The surface of the bacterial transcriptional regulator CymR covered by this 76-residue minibinder was made mostly of loops, along with short stretches of strand and helix. All structures were modeled and all effects on binding estimated from them, with none tested by experiment.

Target sequence: MMISTKGRYALRVMIDLAEHPGDYVPLKEIAQRQEISEKYLEIILKSLVREKFLIGQRGKGGGYRLSKTPDAYTVGSILRLTEGSLAPVACLNEKSEQCTRVHDCRTLSMWQGLDKLISEYLDGITIAELMASYQPGDNYII

Starting binder, the initial working design: GRLIEFDEKRAAEFLSPEERAEEREYSEQYSSAYLRNMRASLSRRIERVREKGSSLEEYYAYASRRQIVEEVLAER

Predicted complex (target, then binder):
Amino acid sequence: MMISTKGRYALRVMIDLAEHPGDYVPLKEIAQRQEISEKYLEIILKSLVREKFLIGQRGKGGGYRLSKTPDAYTVGSILRLTEGSLAPVACLNEKSEQCTRVHDCRTLSMWQGLDKLISEYLDGITIAELMASYQPGDNYII
Amino acid sequence: GRLIEFDEKRAAEFLSPEERAEEREYSEQYSSAYLRNMRASLSRRIERVREKGSSLEEYYAYASRRQIVEEVLAER
């Protein structure tokens, strides 16, 4: 499993929007802060809007903003959107063809265990936890 | 640039009733702490627009949303 540039940048974008609370954030501001080209950033933002992770608005005062609170997004959910699957091997991917050796694979239960560990880990991390202002217990941020 | 003066009545009327309801529903999902941060950020954008003499449309886009955030906070 290798996390793509799209996945890494999507996480940066989600964190950036969470850390710049307000109304819609213009594309140029995100691009400047994250050092991502506007062209590539637009591809990422459109993907996130299409899947309802973000809300986009045109015109003066427009831009992008989170659709939910930062604690409602998991790293796992964002990476599944960008990568399609977090499975460590192809035969565990629900969308791939079944491995011809699945009935005789001595390592299958090991890969299933790793897949579960990866999912539990990444689904256990929220965007809120990755923000610079994060405090364990979050009741310290009122 | 032109000087933009805040008009509370115009900010309240900038969004349609439907747009206002949608923006209010959006704001209500956030904690009071997060809403205070949103208010501060919108205030900075409003001040920047006022100082640079940008369009009244941009000014009231920010101002109407800040007004809604303030209303949600006041109800809590």

Carrying E23P and E58D, the binder was predicted to be impaired in binding relative to the starting design. Neither version could be placed reliably on the target, so contacts did not explain the result. Proline may have disturbed helix 2, but its effect was not separated from that of the shorter acid in helix 4.

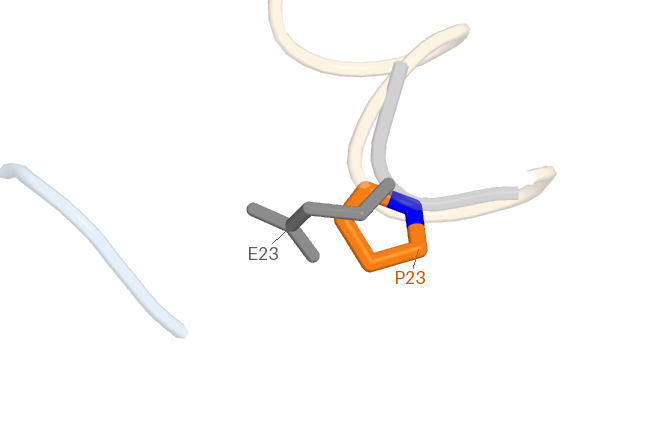
E23P, with the old side chain in gray and the new in orange; target residues, blue in the close-ups, are too distant to be drawn here. Throughout, dashed lines are the polar contacts of just the one model drawn; the text follows the consensus of the predictions, so the two can differ.

By the model's reckoning, the N37F mutant was a stronger binder than the working design. The binder now took a defined position, with F37 in helix 3 resting against target E19, P21 and M131. The ring probably suited the nonpolar proline and methionine better than a small amide had. N37F was carried forward.

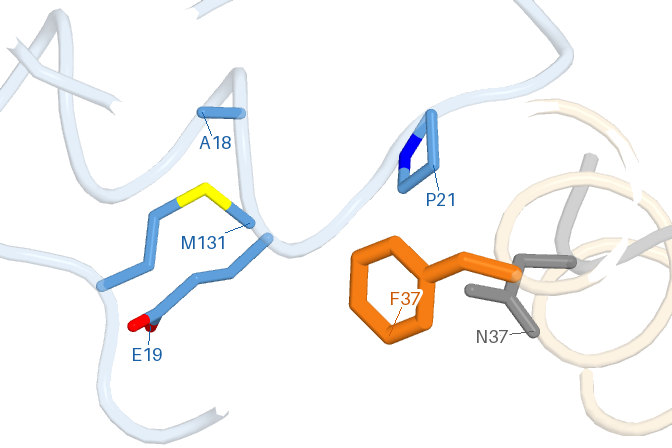
N37F with target A18, E19, P21 and M131.

For the E23R mutant, the interface was predicted to bind far worse. Binder E23, in helix 2, had formed a salt bridge with target R65, and the mutant had no dependable placement. Reversing the charge likely turned attraction into repulsion, and the working design kept E23.

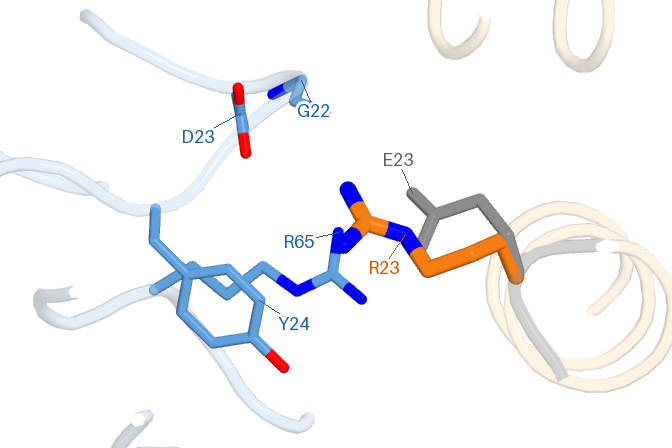
E23R with target G22, D23, Y24 and R65.

Predicted affinity was compromised by R65G. Binder R65, in helix 4, had lain against target D23 in a salt bridge, despite the nearby positive charge of the target's own R65. Glycine made no lasting contact, and binder R45 also lost its hydrogen bond to the target D23 backbone. The arginine, which was retained, seemed to help hold this loop.

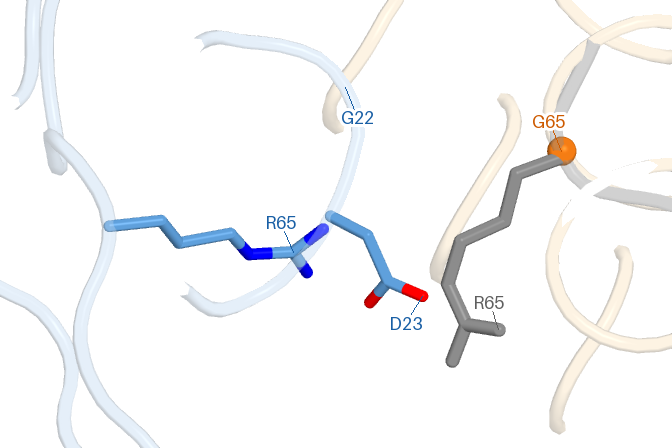
Binder R65G with target G22, D23 and R65.

With E23V and R45L, the binder was severely impaired in modeled binding compared with the working design. Binder R45, in helix 3, had hydrogen-bonded to the backbone of target H20, P21 and D23. Nonpolar side chains could supply neither those bonds nor the salt bridge of binder E23, and the binding position became uncertain. Either loss could have been responsible.

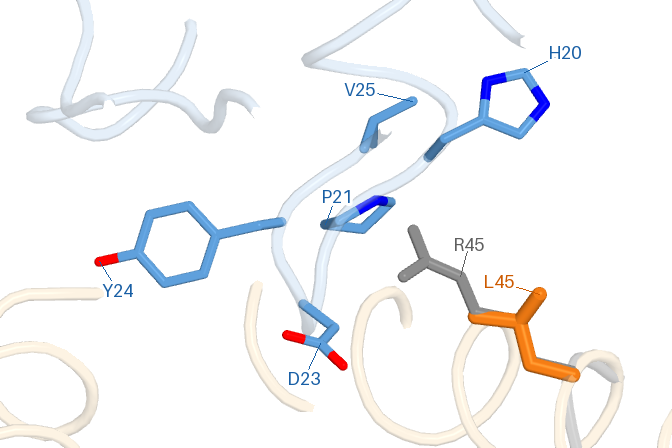
R45L with target H20, P21, D23, Y24 and V25.

The model rated the E23H and R45D mutant a far weaker binder than the working design, and found no reliable placement for it. Histidine lacked the negative charge to pair with target R65. Aspartate could not donate hydrogen bonds to the loop backbone as arginine had, and may have repelled target D23. The two effects were not separated.

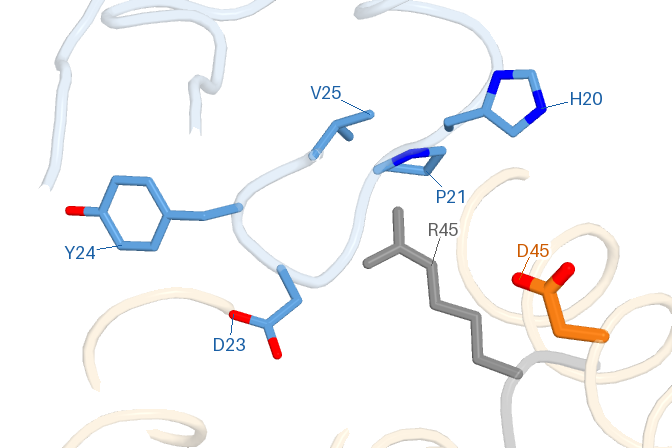
R45D with target H20, P21, D23, Y24 and V25.

For the Q29F mutant, the computed interface bound far worse. Binder Q29, in helix 2, had made a hydrogen bond to the backbone of target S67. A phenyl ring had no way to form that bond, which may be why the binder could no longer be positioned with confidence.

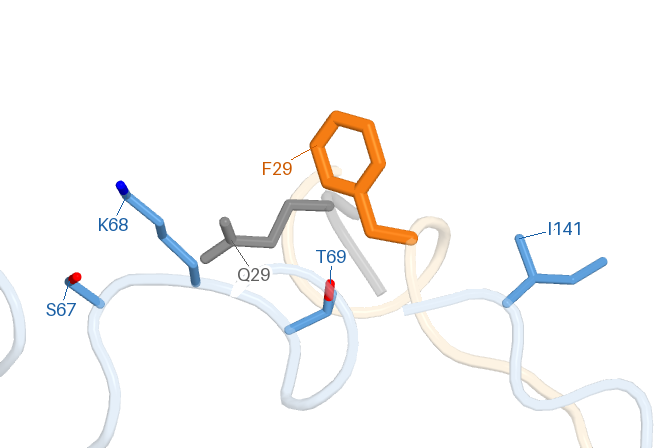
Q29F with target S67, K68, T69 and I141.

Expected affinity was badly compromised by Y26W. Binder Y26, in helix 2, had nestled against target I55 and R65 while hydrogen-bonding to the L66 backbone. With tryptophan the complex was poorly defined. Aromatic character alone was apparently not enough, perhaps because the site favored the size and hydroxyl of tyrosine.

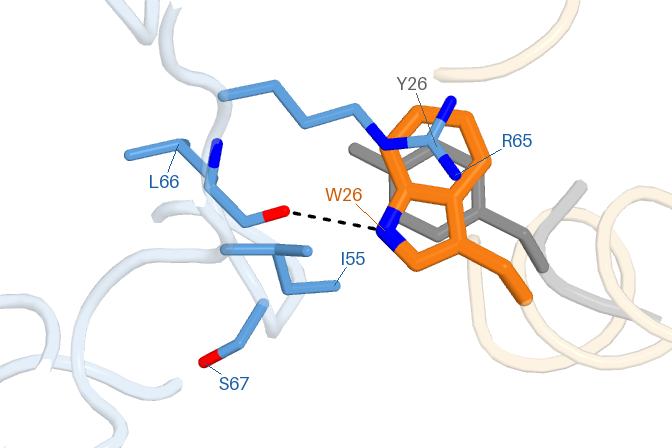
Y26W with target I55, R65, L66 and S67.

Carrying F37A, the binder fell below the working design in predicted binding. The ring that had covered target E19, P21 and M131 was cut to a methyl group, and the placement became doubtful, as it had been with asparagine. This suggested that the patch called for bulk as well as nonpolar character.

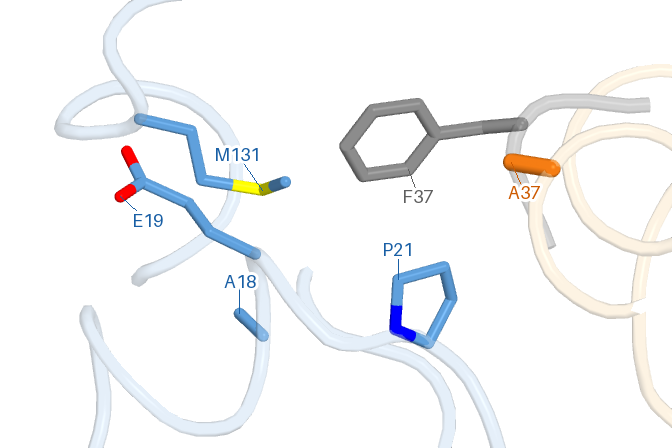
F37A with target A18, E19, P21 and M131.

In the model, the Y26I and Y30L mutant was a weaker binder than the working design. Binder Y30, in the loop after helix 2, had leaned on target K68 and T69 and hydrogen-bonded to the K68 backbone, much as binder Y26 engaged the adjoining strand. Both mutations removed a ring and a hydroxyl, and either could explain the lack of a settled binding position. The working design still carried N37F alone.

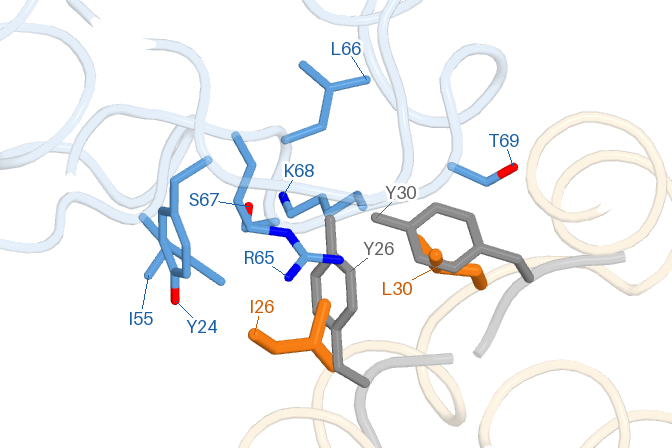
Y26I and Y30L with target Y24, I55, R65, L66, S67, K68 and T69.

For the S27F and K52R mutant, the interface was computed to bind far better. Binder S27, in helix 2, had made no consistent contact, whereas F27 lay against target G22, where the absence of a side chain plausibly let a ring approach the backbone. Position 52, in helix 3, had no lasting contact as lysine or arginine. The contacts pointed toward F27, but neither mutation was tried alone. Both entered the working design.

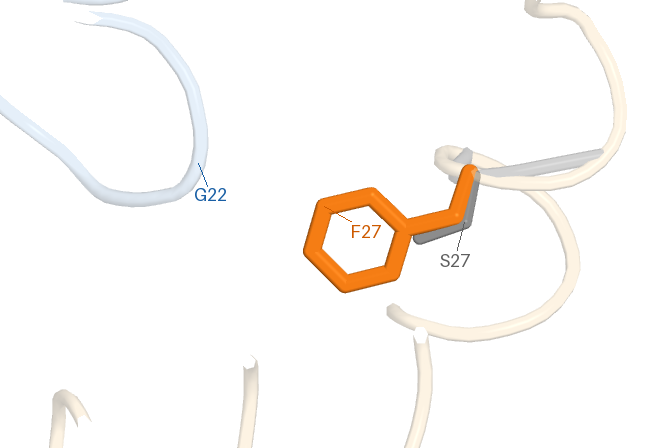
S27F with target G22.

Modeled affinity was compromised by Y26Q with L42Y. Binder Q26 still touched target R65 but lost I55, and its hydrogen bond moved from the L66 backbone to that of S67. In helix 3, Y42 kept the leucine's contact with target G22 and added a hydrogen bond to its backbone. The binder shifted, so that its Y30 bonded to the backbone of target L66 instead of K68 and its S31 bonded to target T69, while its F27 left target G22 and its Q29 let go of target S67. The new bonds apparently did not repay the losses, and neither mutation was kept.

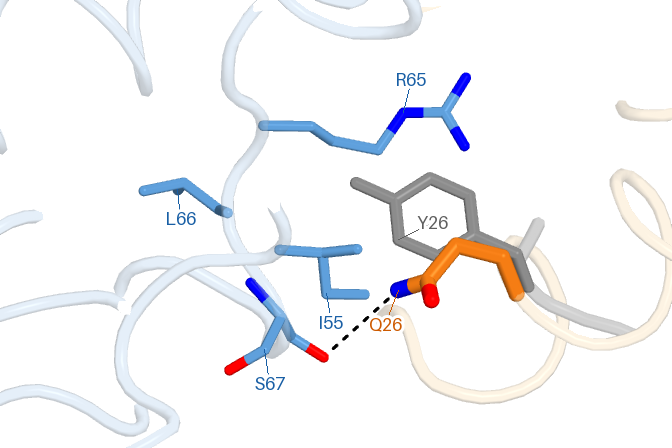
Y26Q with target I55, R65, L66 and S67.

Bearing S32N and R65Q, the binder was greatly impaired in predicted binding relative to the working design, and its placement was unreliable. Binder S32, in helix 3, had made no persistent contact, whereas binder R65 had paired with target D23. Loss of that salt bridge fitted the R65G result, although a contribution from S32N could not be excluded.

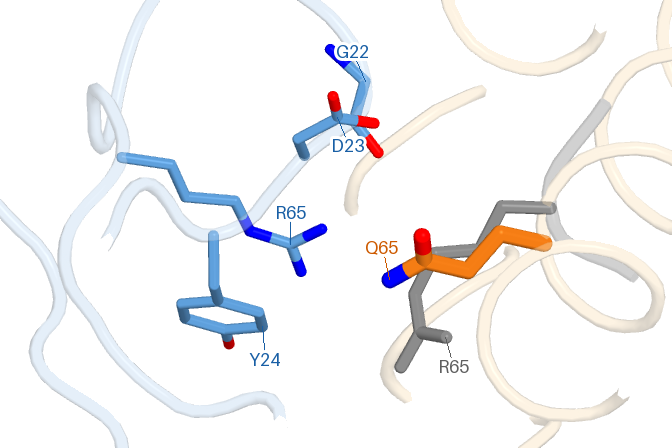
Binder R65Q with target G22, D23, Y24 and R65.

By the model's estimate, the R45K mutant was a weaker binder than the working design. Binder R45 had by now been hydrogen-bonding to the backbone of target H20, P21, D23 and Y24, while lysine only grazed H20, P21 and D23. Since the charge was unchanged, the reach and broad hydrogen-bonding head of arginine were probably what mattered.

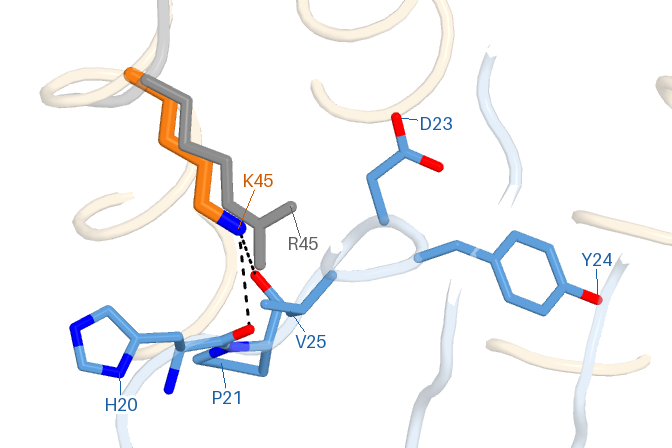
R45K with target H20, P21, D23, Y24 and V25.

For the F37K and R48K mutant, the modeled interface bound far worse. Binder F37 had sat against target E19 and P21, but K37 merely brushed P21 and S133. Further along helix 3, the salt bridge from binder R48 to target E29 disappeared, leaving K48 without a regular partner. Both losses may have contributed.

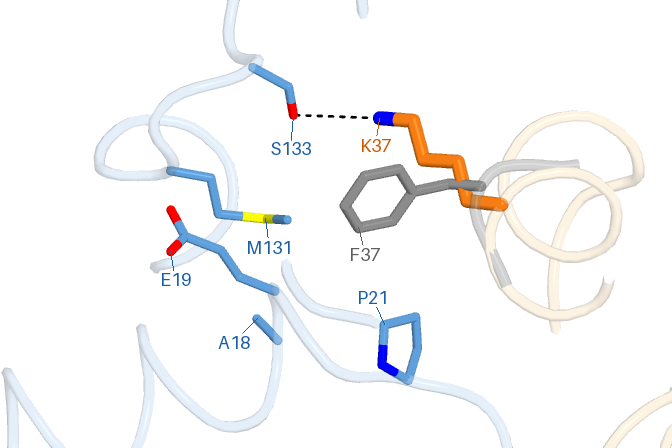
F37K with target A18, E19, P21, M131 and S133.

Computed affinity was heavily compromised by Y30N with F37N. Binder N30 lost the tyrosine's hold on target K68 and scarcely reached T69, while binder N37 made only glancing contact with target P21 and S133. Binder R45 also lost its bond to the target D23 backbone. The small amides seemed unable to fill the space of the rings, though the cost of each was unresolved.

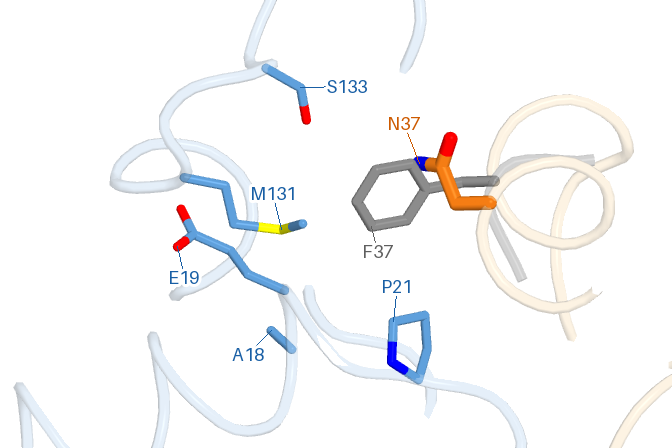
F37N with target A18, E19, P21, M131 and S133.

Carrying Y62H, the binder was improved in predicted binding over the working design. Binder Y62, in helix 4, had simply rested against target D23. Histidine preserved that contact and added a hydrogen bond, probably because its shorter side chain set a ring nitrogen at a suitable distance from the carboxylate. Y62H was carried forward.

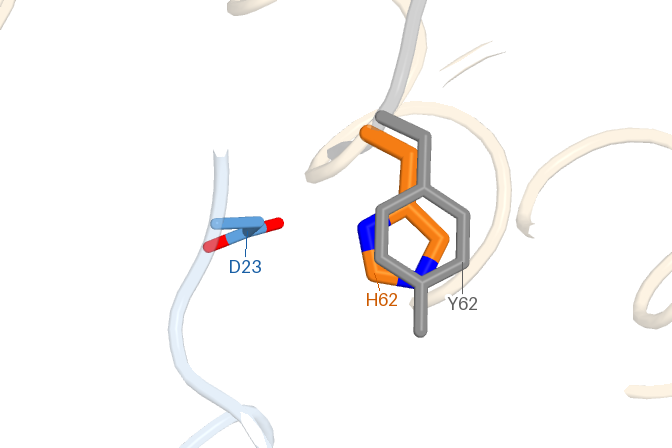
Y62H with target D23.

The model judged the R52F mutant about as good a binder as the working design. Neither side chain engaged the target consistently, which suggested a tolerant position. Elsewhere, like charges drew close, binder R48 to target R33 and binder E58 to target E29, with no evident net cost. The working design kept R52.

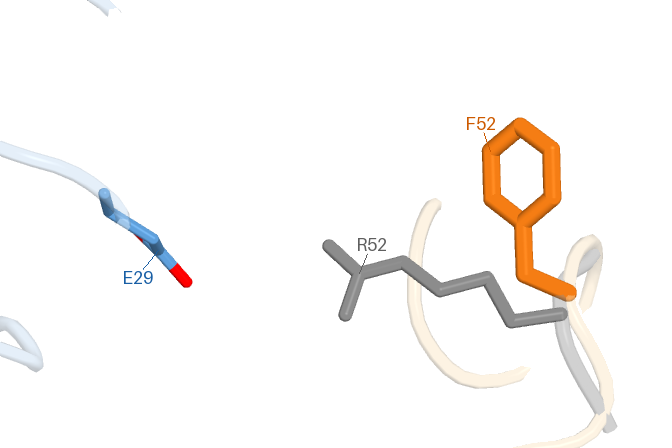
R52F with target E29.

For Q29F, this time made in the working design that included S27F, K52R and Y62H, the interface was predicted to bind worse. The binder held a defined position, with F29 against target K68 in place of the glutamine's hydrogen bond to the S67 backbone. That packing seemed a poor substitute for the polar contact, and Q29 stayed.

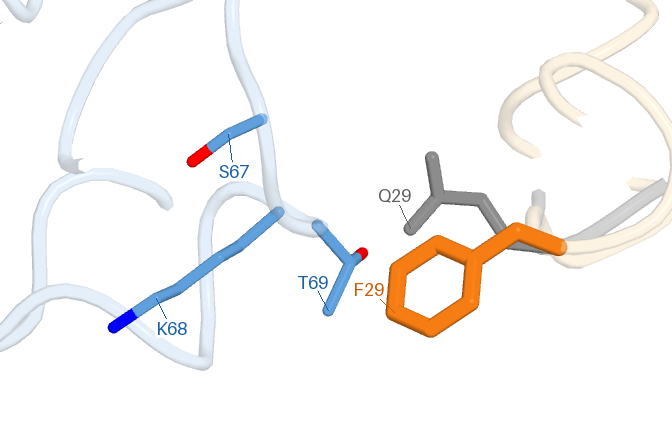
Q29F with target S67, K68 and T69.

The best design overall carried S27F, N37F, K52R and Y62H. It was predicted to bind far better than the start, through a confidently modeled interface.

Final sequence: GRLIEFDEKRAAEFLSPEERAEEREYFEQYSSAYLRFMRASLSRRIERVRERGSSLEEYYAHASRRQIVEEVLAER

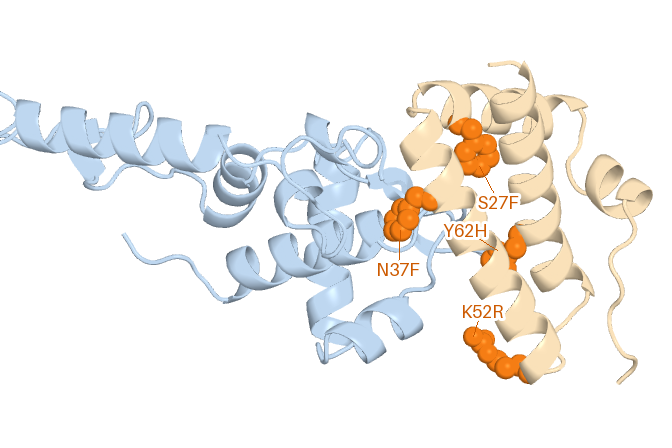
The whole final complex, with the target in pale blue, the binder in pale orange and the side chains that differ from the start as orange spheres.

The predictions favored a binder that gripped the target loop from H20 to Y24 with both nonpolar and polar side chains. Around target P21 and G22, that meant phenylalanine at binder position 37 and probably at 27, alongside binder Y34, M38 and L42. For target D23 and the loop backbone, it meant arginine at binder positions 45 and 65 and histidine at 62. Along target R65 to T69, the favored binder residues were an acid at 23, tyrosines at 26 and 30 that both packed and bonded to backbone, and glutamine at 29, although Y30 was only ever changed together with another residue.

The changes to avoid, by the same predictions, were reversing or removing the charges that faced target R65 and D23, putting small or polar residues at binder position 37, and trading hydrogen bonds to the target backbone for nonpolar bulk. Even the seemingly conservative R45K and Y26W were disfavored, suggesting that this surface called for particular shapes and hydrogen-bond geometry as well as matching charge.